The target is adenosylmethionine decarboxylase.

Target sequence: MNTSGIQSIAVKVSGSNSALLDDADGLQKLMRDIAEAAGLHHLESVTHQFSPQGISAALLLSESHIAIHTWPESGVAYIAMTTCKMLDDDKLQQIKELAAQLLGAKNIIMKEMTL

Starting nanobody (both chains are numbered sequentially): EVQLVESGGGLVQPGGSLRLSCAASGFTFSKGAMYWVRQAPGKGLEWVATIMRTGRLKYYVDSVKGRFTISRDNAKKSLYLQMNSLRAEDTAVYYCARFRLPPLSDDEWEVGPEYRGQGTLVTVSS

Modelled complex:
Amino acid sequence: MNTSGIQSIAVKVSGSNSALLDDADGLQKLMRDIAEAAGLHHLESVTHQFSPQGISAALLLSESHIAIHTWPESGVAYIAMTTCKMLDDDKLQQIKELAAQLLGAKNIIMKEMTL
Amino acid sequence: EVQLVESGGGLVQPGGSLRLSCAASGFTFSKGAMYWVRQAPGKGLEWVATIMRTGRLKYYVDSVKGRFTISRDNAKKSLYLQMNSLRAEDTAVYYCARFRLPPLSDDEWEVGPEYRGQGTLVTVSS
């Protein structure tokens, strides 16, 4: 890769529906839909479901990854994503829309950093 | 001025079909998600379907999956809802809405559909 850097994106959602945050299949679909919106190819995934609730999951991409961690009891989730393919503002907005839609979020914060 | 104008509602028998349309203006239609929501008599608003900006990603409430299809035509700035196998429980006023897209630099913002039209009434009755 001869690109100038790595983009890191952090998303926090709050006020989310607890059932959606404890739905492993739904969280994997969210990560696949984010990859599609970003124009990235997904490879493999891993999911760990905590007791009594909450999920940590990751989706491996060709040269990067998406991870999600949820706290259904608090209505909170964090999404972390790193990519070498720089995402423009339109793609970043699509990721916000997907997270808000599929997690039933009432509030969302996104921060971006380029290394 | 953001405008969303719904049309295509009417009276239809159970098992019938209708196609709803929404004409949009006053914003960049192709850069945001669009929604259909409905309000049954005496009930609150229920989300029905979402379509992302290119039309490739679509999402539906479970009660309409397999029966309803959301679509969009970005060149015509139009949103559609094809409703098949209609049931009495689908009786409602249907609204189209856009997703609010605050600037990326905002810290935290409320999310949700923005409604502008008067809706179109769908009645499913024998």

None of these binders has been made or assayed, and all structures and effects on binding are computed predictions.

The first step, Y59E+L104Y, is predicted to destabilize the complex strongly. In the starting binder, Tyr59 of CDR2 lies against target Lys29, Asp33, Leu98 and Leu102 and hydrogen-bonds to Asp33, while Leu104 of CDR3 meets target Asp89, Leu92 and Gln93. The variant cannot be placed reliably. Glutamate plausibly covers the target leucines poorly and repels Asp33, although either swap could be responsible. The starting design remains the incumbent, the best so far.

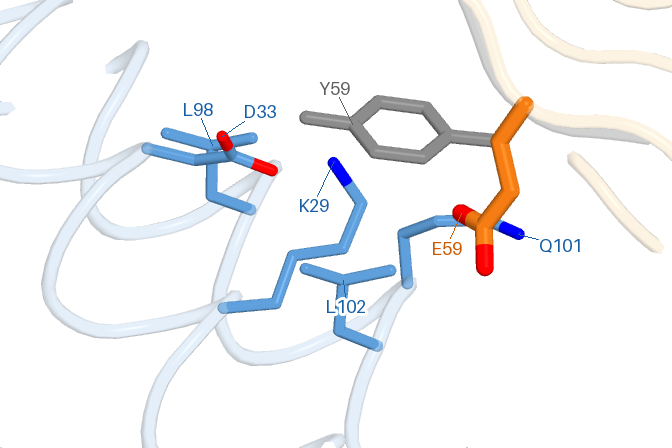
Y59E overlaid on the earlier pose, with the old side chain gray, the new one orange, and target Lys29, Asp33, Leu98, Gln101 and Leu102 blue. Here and below, any dashes link polar atoms that lie close in one sampled model; only those that persist from model to model count as bonds in the text.

M52W+E108T is predicted to destabilize the complex and is discarded. Binder Met52 rests on target Glu97 and Leu98, and binder Glu108 hydrogen-bonds to target Asn107 while touching Ile109. No dependable binding mode emerges. Tryptophan may crowd the target helix, or threonine may be too short to reach the strand.

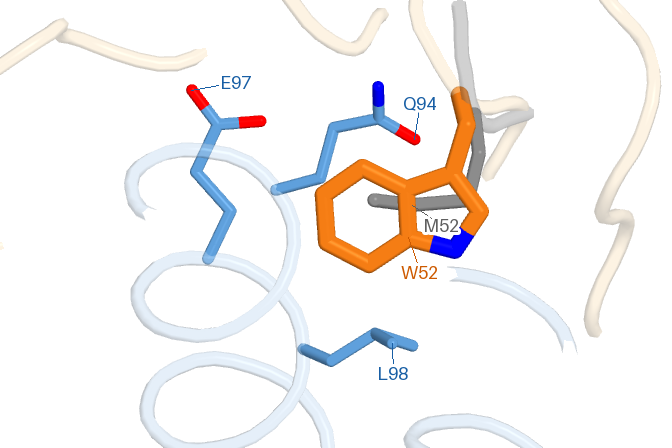
M52W beside target Gln94, Glu97 and Leu98.

Destabilization is also predicted for Y59R+E108D, so the incumbent stays. Arginine could in principle pair with target Asp33, but it gives up the ring that covers Leu98 and Leu102. Aspartate keeps the binder's charge while shortening its reach toward target Asn107. The variant's position is uncertain, so both explanations are inferences.

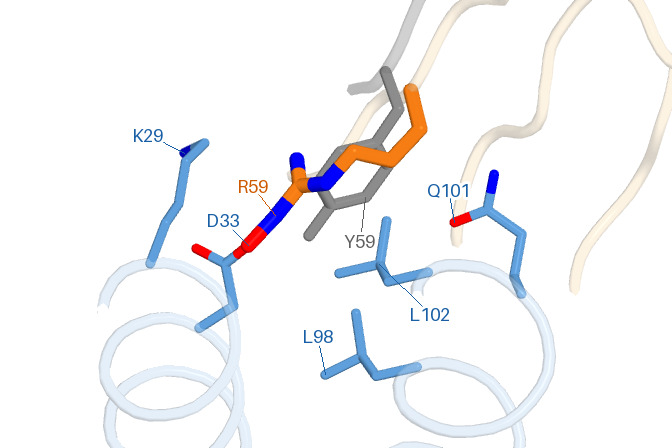
Y59R with target Lys29, Asp33, Leu98, Gln101 and Leu102.

The next step, M52H+V111S, is predicted to be strongly destabilizing and is dropped. Binder Val111 sits against target Ala100, Ala105 and Lys106 and shares a backbone hydrogen bond with Lys106. The variant has no well-defined placement. Serine could retain that bond, so lost nonpolar contact, here or at binder position 52, seems the likelier cause.

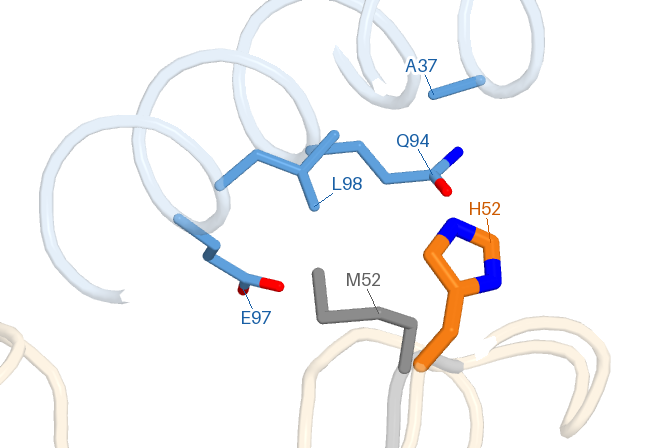
M52H superimposed on the earlier pose, near target Ala37, Gln94, Glu97 and Leu98.

For T50Q+F99N, the prediction is a large destabilization, and neither swap is kept. Binder Thr50 hydrogen-bonds to target Gln101, and binder Phe99 covers target Glu97 and Ala100. The new contacts cannot be assigned, but the longer glutamine may spoil the hydrogen-bond geometry, and asparagine may be too short to reach the helix.

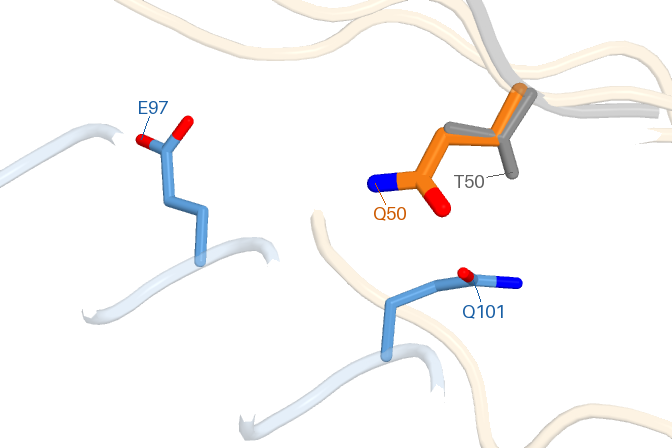
T50Q with target Glu97 and Gln101.

L104A+V111E is predicted to destabilize the complex markedly and is set aside. Alanine removes most of the binder side chain that meets target Asp89, Leu92 and Gln93, while glutamate brings charge to the small nonpolar patch at target Ala100 and Ala105. Burying that charge would probably be costly, though there is no trustworthy structure to confirm it.

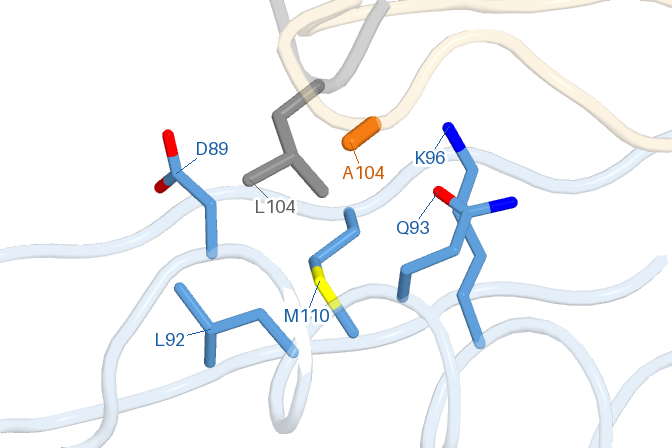
L104A near target Asp89, Leu92, Gln93, Lys96 and Met110.

With L57Y+W109Y, the complex is predicted to lose stability, and the incumbent holds. Binder Leu57 contacts target Asp33, Glu36 and Leu98, and binder Trp109 lies along target Lys96 and Ile108. The variant's orientation is unresolved. Tyrosine could be too bulky at the first site, or offer too little nonpolar surface at the second.

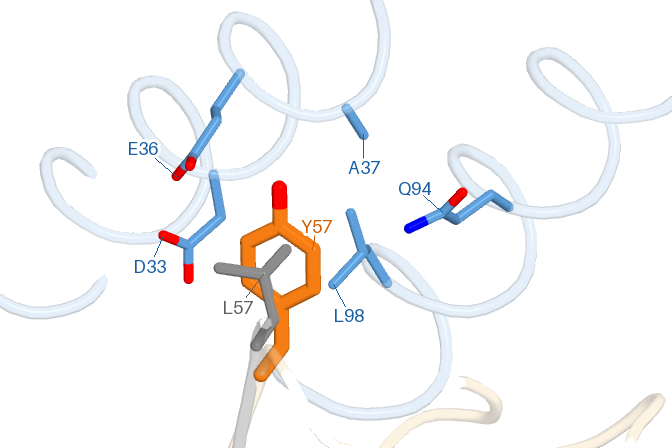
L57Y among target Asp33, Glu36, Ala37, Gln94 and Leu98.

M52I+L104K is predicted to leave stability about unchanged and is not adopted. Binder Ile52 only grazes target Gln94 and Leu98, giving up methionine's closer fit. Binder Lys104 loses target Leu92 and Gln93 but forms a salt bridge with Asp89. The effects may offset each other, or both may be small.

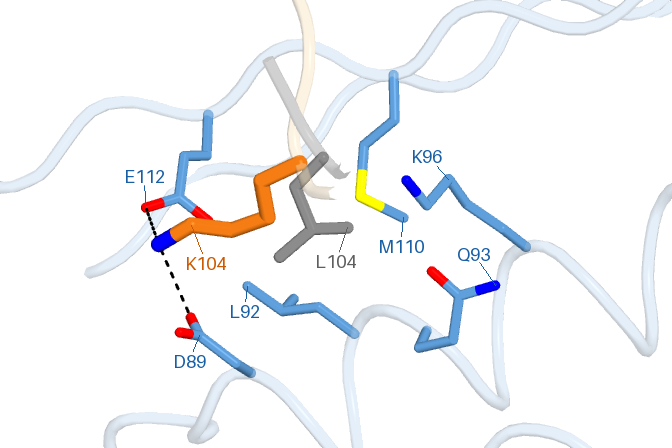
L104K with target Asp89, Leu92, Gln93, Lys96, Met110 and Glu112.

R53G+Y59F is also roughly neutral in the prediction, leaving the incumbent in place. Glycine abolishes the salt bridge from binder Arg53 to target Asp90 and its contact with Gln94. Binder Phe59 loses the hydrogen bond and the contact with target Lys29, yet still covers Asp33, Leu98 and Leu102. The ring may therefore matter more than the hydroxyl, although a new backbone hydrogen bond from binder Asp107 to target Met110 could mask a cost.

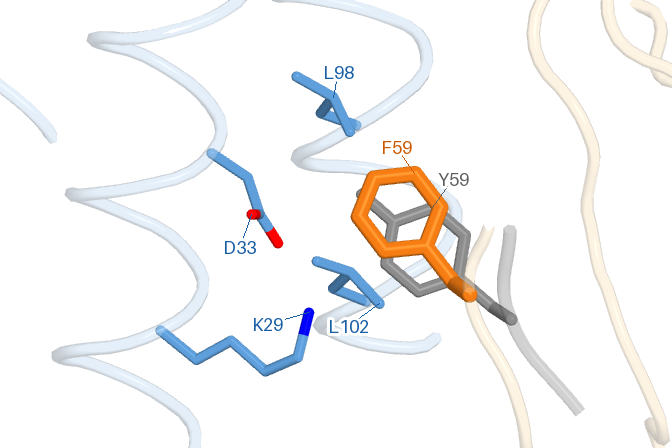
Y59F beside target Lys29, Asp33, Leu98 and Leu102.

A33R+Y59F is predicted to destabilize the complex greatly and is rejected. Ala33, in the binder's CDR1, just brushes target Glu97, and the variant finds no convincing placement. Because the preceding step tolerates Y59F, suspicion falls on the arginine, which may lack room despite its complementary charge.

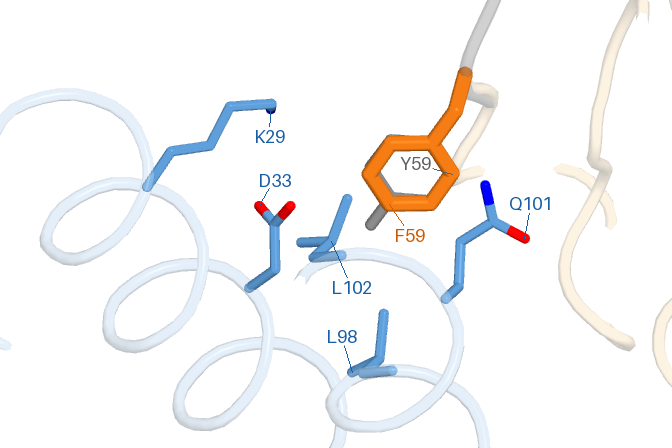
Y59F overlaid on the earlier pose, with target Lys29, Asp33, Leu98, Gln101 and Leu102.

The step L101H+V111D gives a predicted loss of stability and is not retained. Binder Leu101 leans on target Glu97, and the contacts of both replacements are undetermined. Like serine and glutamate, aspartate at binder position 111 seems ill suited to target Ala100 and Ala105, but each of these swaps comes with a partner that could share the blame.

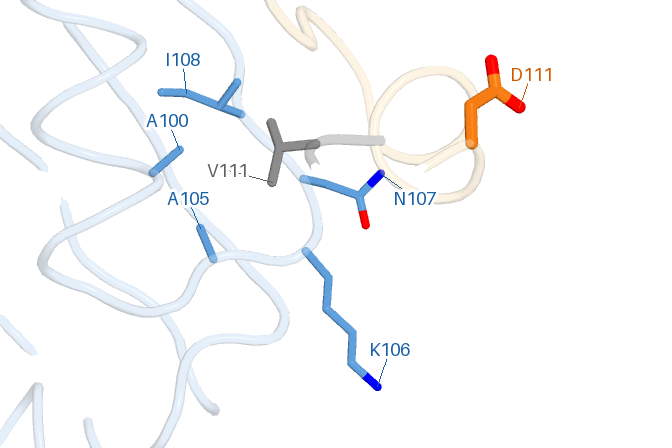
V111D superimposed on the earlier pose, near target Ala100, Ala105, Lys106, Asn107 and Ile108.

Little change in stability is predicted for G32R+L57N, and the incumbent stands. Binder Gly32 skims target Glu97, whereas Arg32 makes no lasting contact. Binder Asn57 keeps only a light touch on target Asp33, Glu36 and Leu98, suggesting that leucine's closer packing is dispensable.

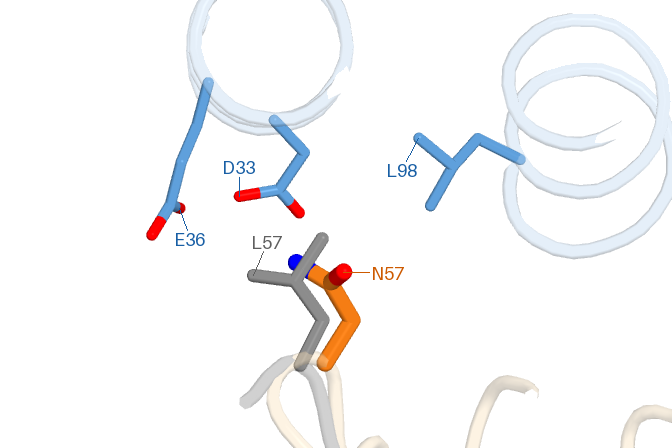
L57N with target Asp33, Glu36 and Leu98.

L104E+D107W is likewise predicted to be about neutral and is not taken up. Binder Glu104 disengages from target Asp89, Leu92 and Gln93. Binder Trp107 trades a salt bridge with target Lys111 for glancing contacts with Ile108, Ile109 and Lys111. Neither original side chain appears essential.

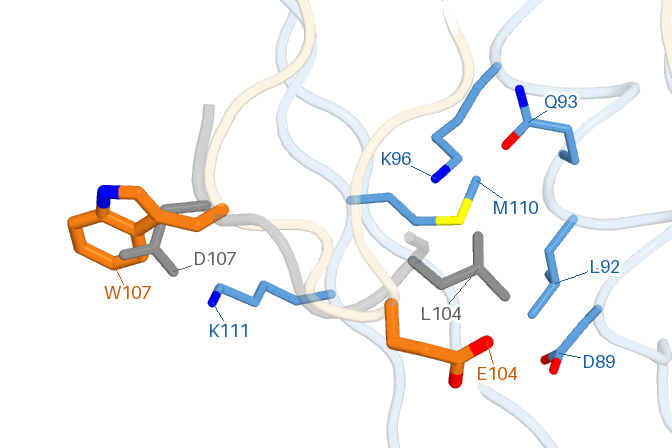
L104E+D107W near target Asp89, Leu92, Gln93, Lys96, Met110 and Lys111.

R53Q+F99R is predicted to stabilize the complex strongly and becomes the incumbent. Binder Gln53 gives up the salt bridge to target Asp90, stays against Gln94 and gains a hydrogen bond to Glu97. Binder Arg99 loses phenylalanine's contacts with target Glu97 and Ala100 and forms no persistent replacement, though its charge may suit the nearby Glu97. Elsewhere, binder Tyr59 gains contact with target Gln101, and binder Pro102 with target Gln93 and Glu97. A closer seating on the helix may contribute, but neither swap can be credited alone.

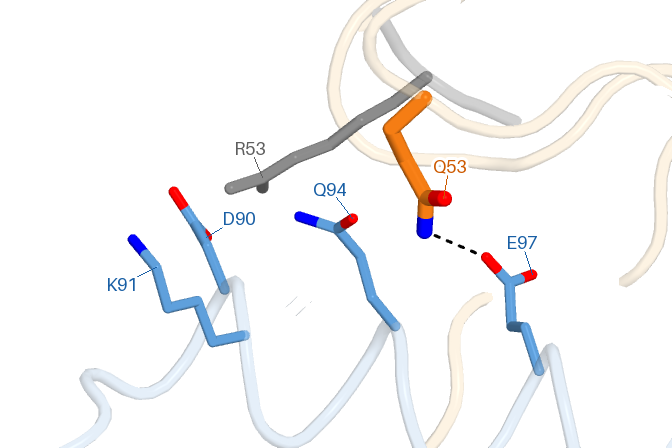
R53Q beside target Asp90, Lys91, Gln94 and Glu97.

On this background, P102T+D106M is predicted to stabilize the complex and is carried forward. Binder Pro102 contacts target Gln93, Lys96 and Glu97, and binder Asp106 forms a salt bridge with target Lys111. Neither replacement engages the target steadily, and binder Gln53 loses its hydrogen bond. However, binder Asp107 gains a backbone hydrogen bond to target Met110 and contact with Lys111, while binder Trp109 also reaches Met110. CDR3 may be settling more closely along the target strand.

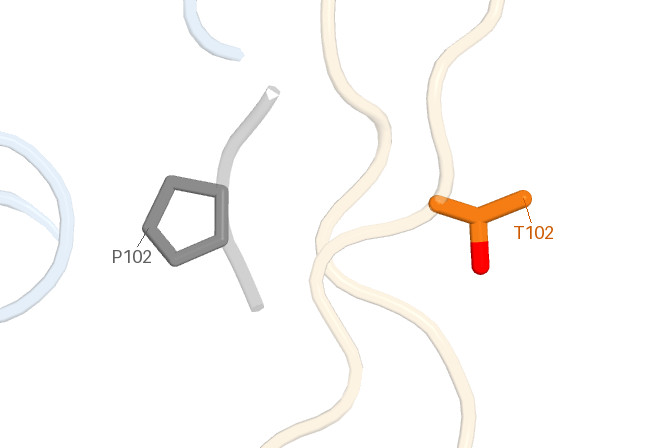
P102T with the old binder overlaid on the new pose and no target residue near enough to draw.

K31N+Y59Q brings a large predicted destabilization and is discarded. The swaps remove the charge that pairs binder Lys31 with target Asp90 and the ring that spans target Lys29, Leu98, Gln101 and Leu102. The variant cannot be positioned with confidence. The result fits a preference for an aromatic residue at binder position 59, though the salt bridge may also count.

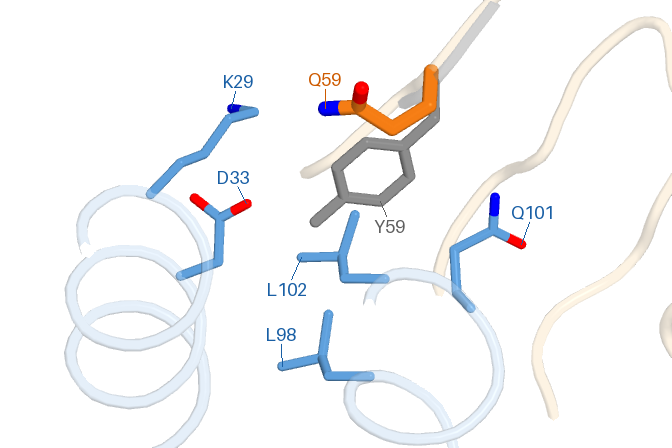
Y59Q overlaid on the earlier pose, with target Lys29, Asp33, Leu98, Gln101 and Leu102.

T102I+E114P is predicted to stabilize the complex, and both swaps join the incumbent. Neither binder position contacts the target consistently, before or after. Binder Arg99 gains contact with target Gln101, while binder Val111 loses target Ala105 and Ile108. These contacts do not explain the gain, which may reflect an indirect effect on CDR3 shape.

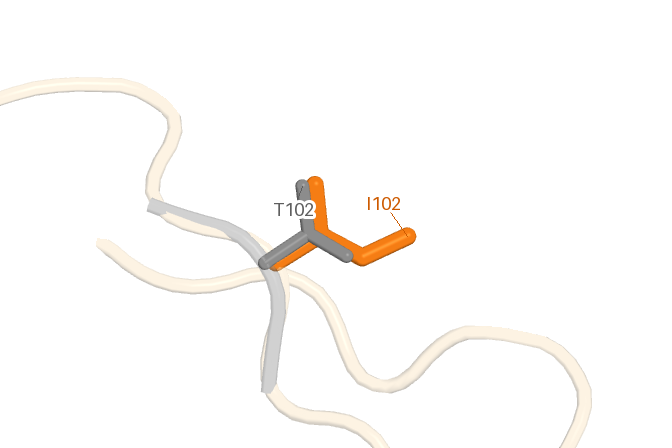
T102I, with no target residue close enough to show.

M52L+Q53F is predicted to destabilize the complex and is not kept. Binder Leu52 retains target Leu98 but loses Glu97. Binder Phe53 extends its contact from target Gln94 to Gln93 and Glu97, yet the ring may shield these polar groups from water without offering hydrogen bonds. Either swap could account for the loss.

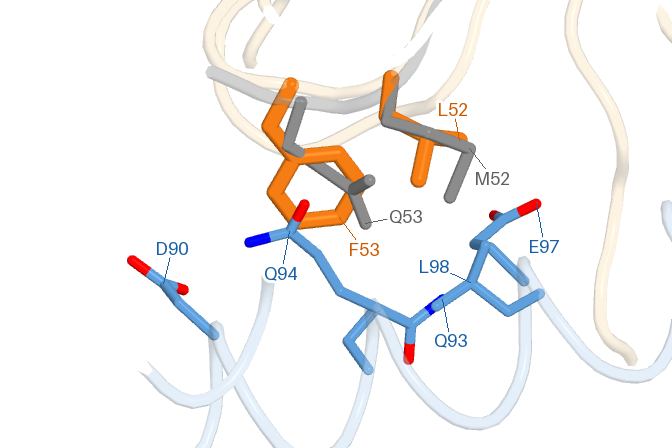
M52L+Q53F with target Asp90, Gln93, Gln94, Glu97 and Leu98.

The best design overall carries R53Q+F99R+P102I+D106M+E114P and is predicted to form a far more stable complex than the starting nanobody.

Final sequence: EVQLVESGGGLVQPGGSLRLSCAASGFTFSKGAMYWVRQAPGKGLEWVATIMQTGRLKYYVDSVKGRFTISRDNAKKSLYLQMNSLRAEDTAVYYCARRRLIPLSMDEWEVGPPYRGQGTLVTVSS

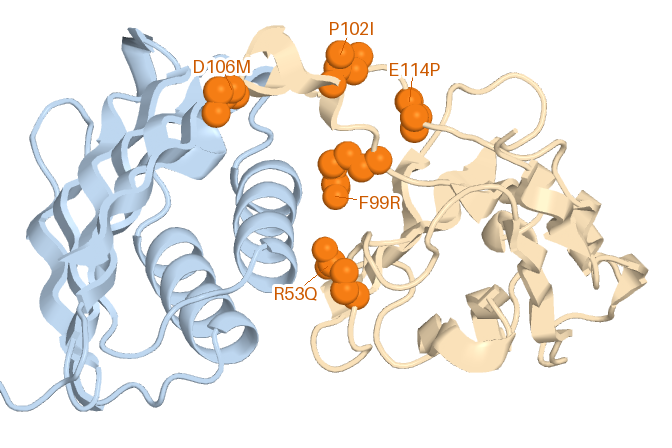
The final complex, with the target pale blue, the binder pale orange and side chains that differ from the start as orange spheres.

The predictions favor a binder that engages both the target's helices and its adjacent strand. On the helices, they favor an aromatic ring at binder position 59 over target Leu98 and Leu102, a flexible nonpolar Met52 against target Glu97 and Leu98, and a small Thr50 hydrogen-bonded to target Gln101. Binder Gln53 and Arg99 are favored as a pair. In the final model, the glutamine touches target Gln94, and the arginine forms a salt bridge with target Glu97 and a hydrogen bond with Gln101. Binder Lys31 and Arg56 add salt bridges to target Asp90 and Glu36.

Along the strand, binder Asp107, Trp109 and Val111 make backbone hydrogen bonds with target Met110, Ile108 and Lys106, respectively, and binder Glu108 hydrogen-bonds to target Asn107. The predictions favor keeping the binder's long Glu108, large aromatic Trp109 and compact nonpolar Val111, while its side chains at 102, 104, 106 and 107 have more latitude. With the caution that every swap is made alongside another, they disfavor nonaromatic polar residues at binder position 59, polar or acidic residues at 111, rings at 52 and arginine at 33.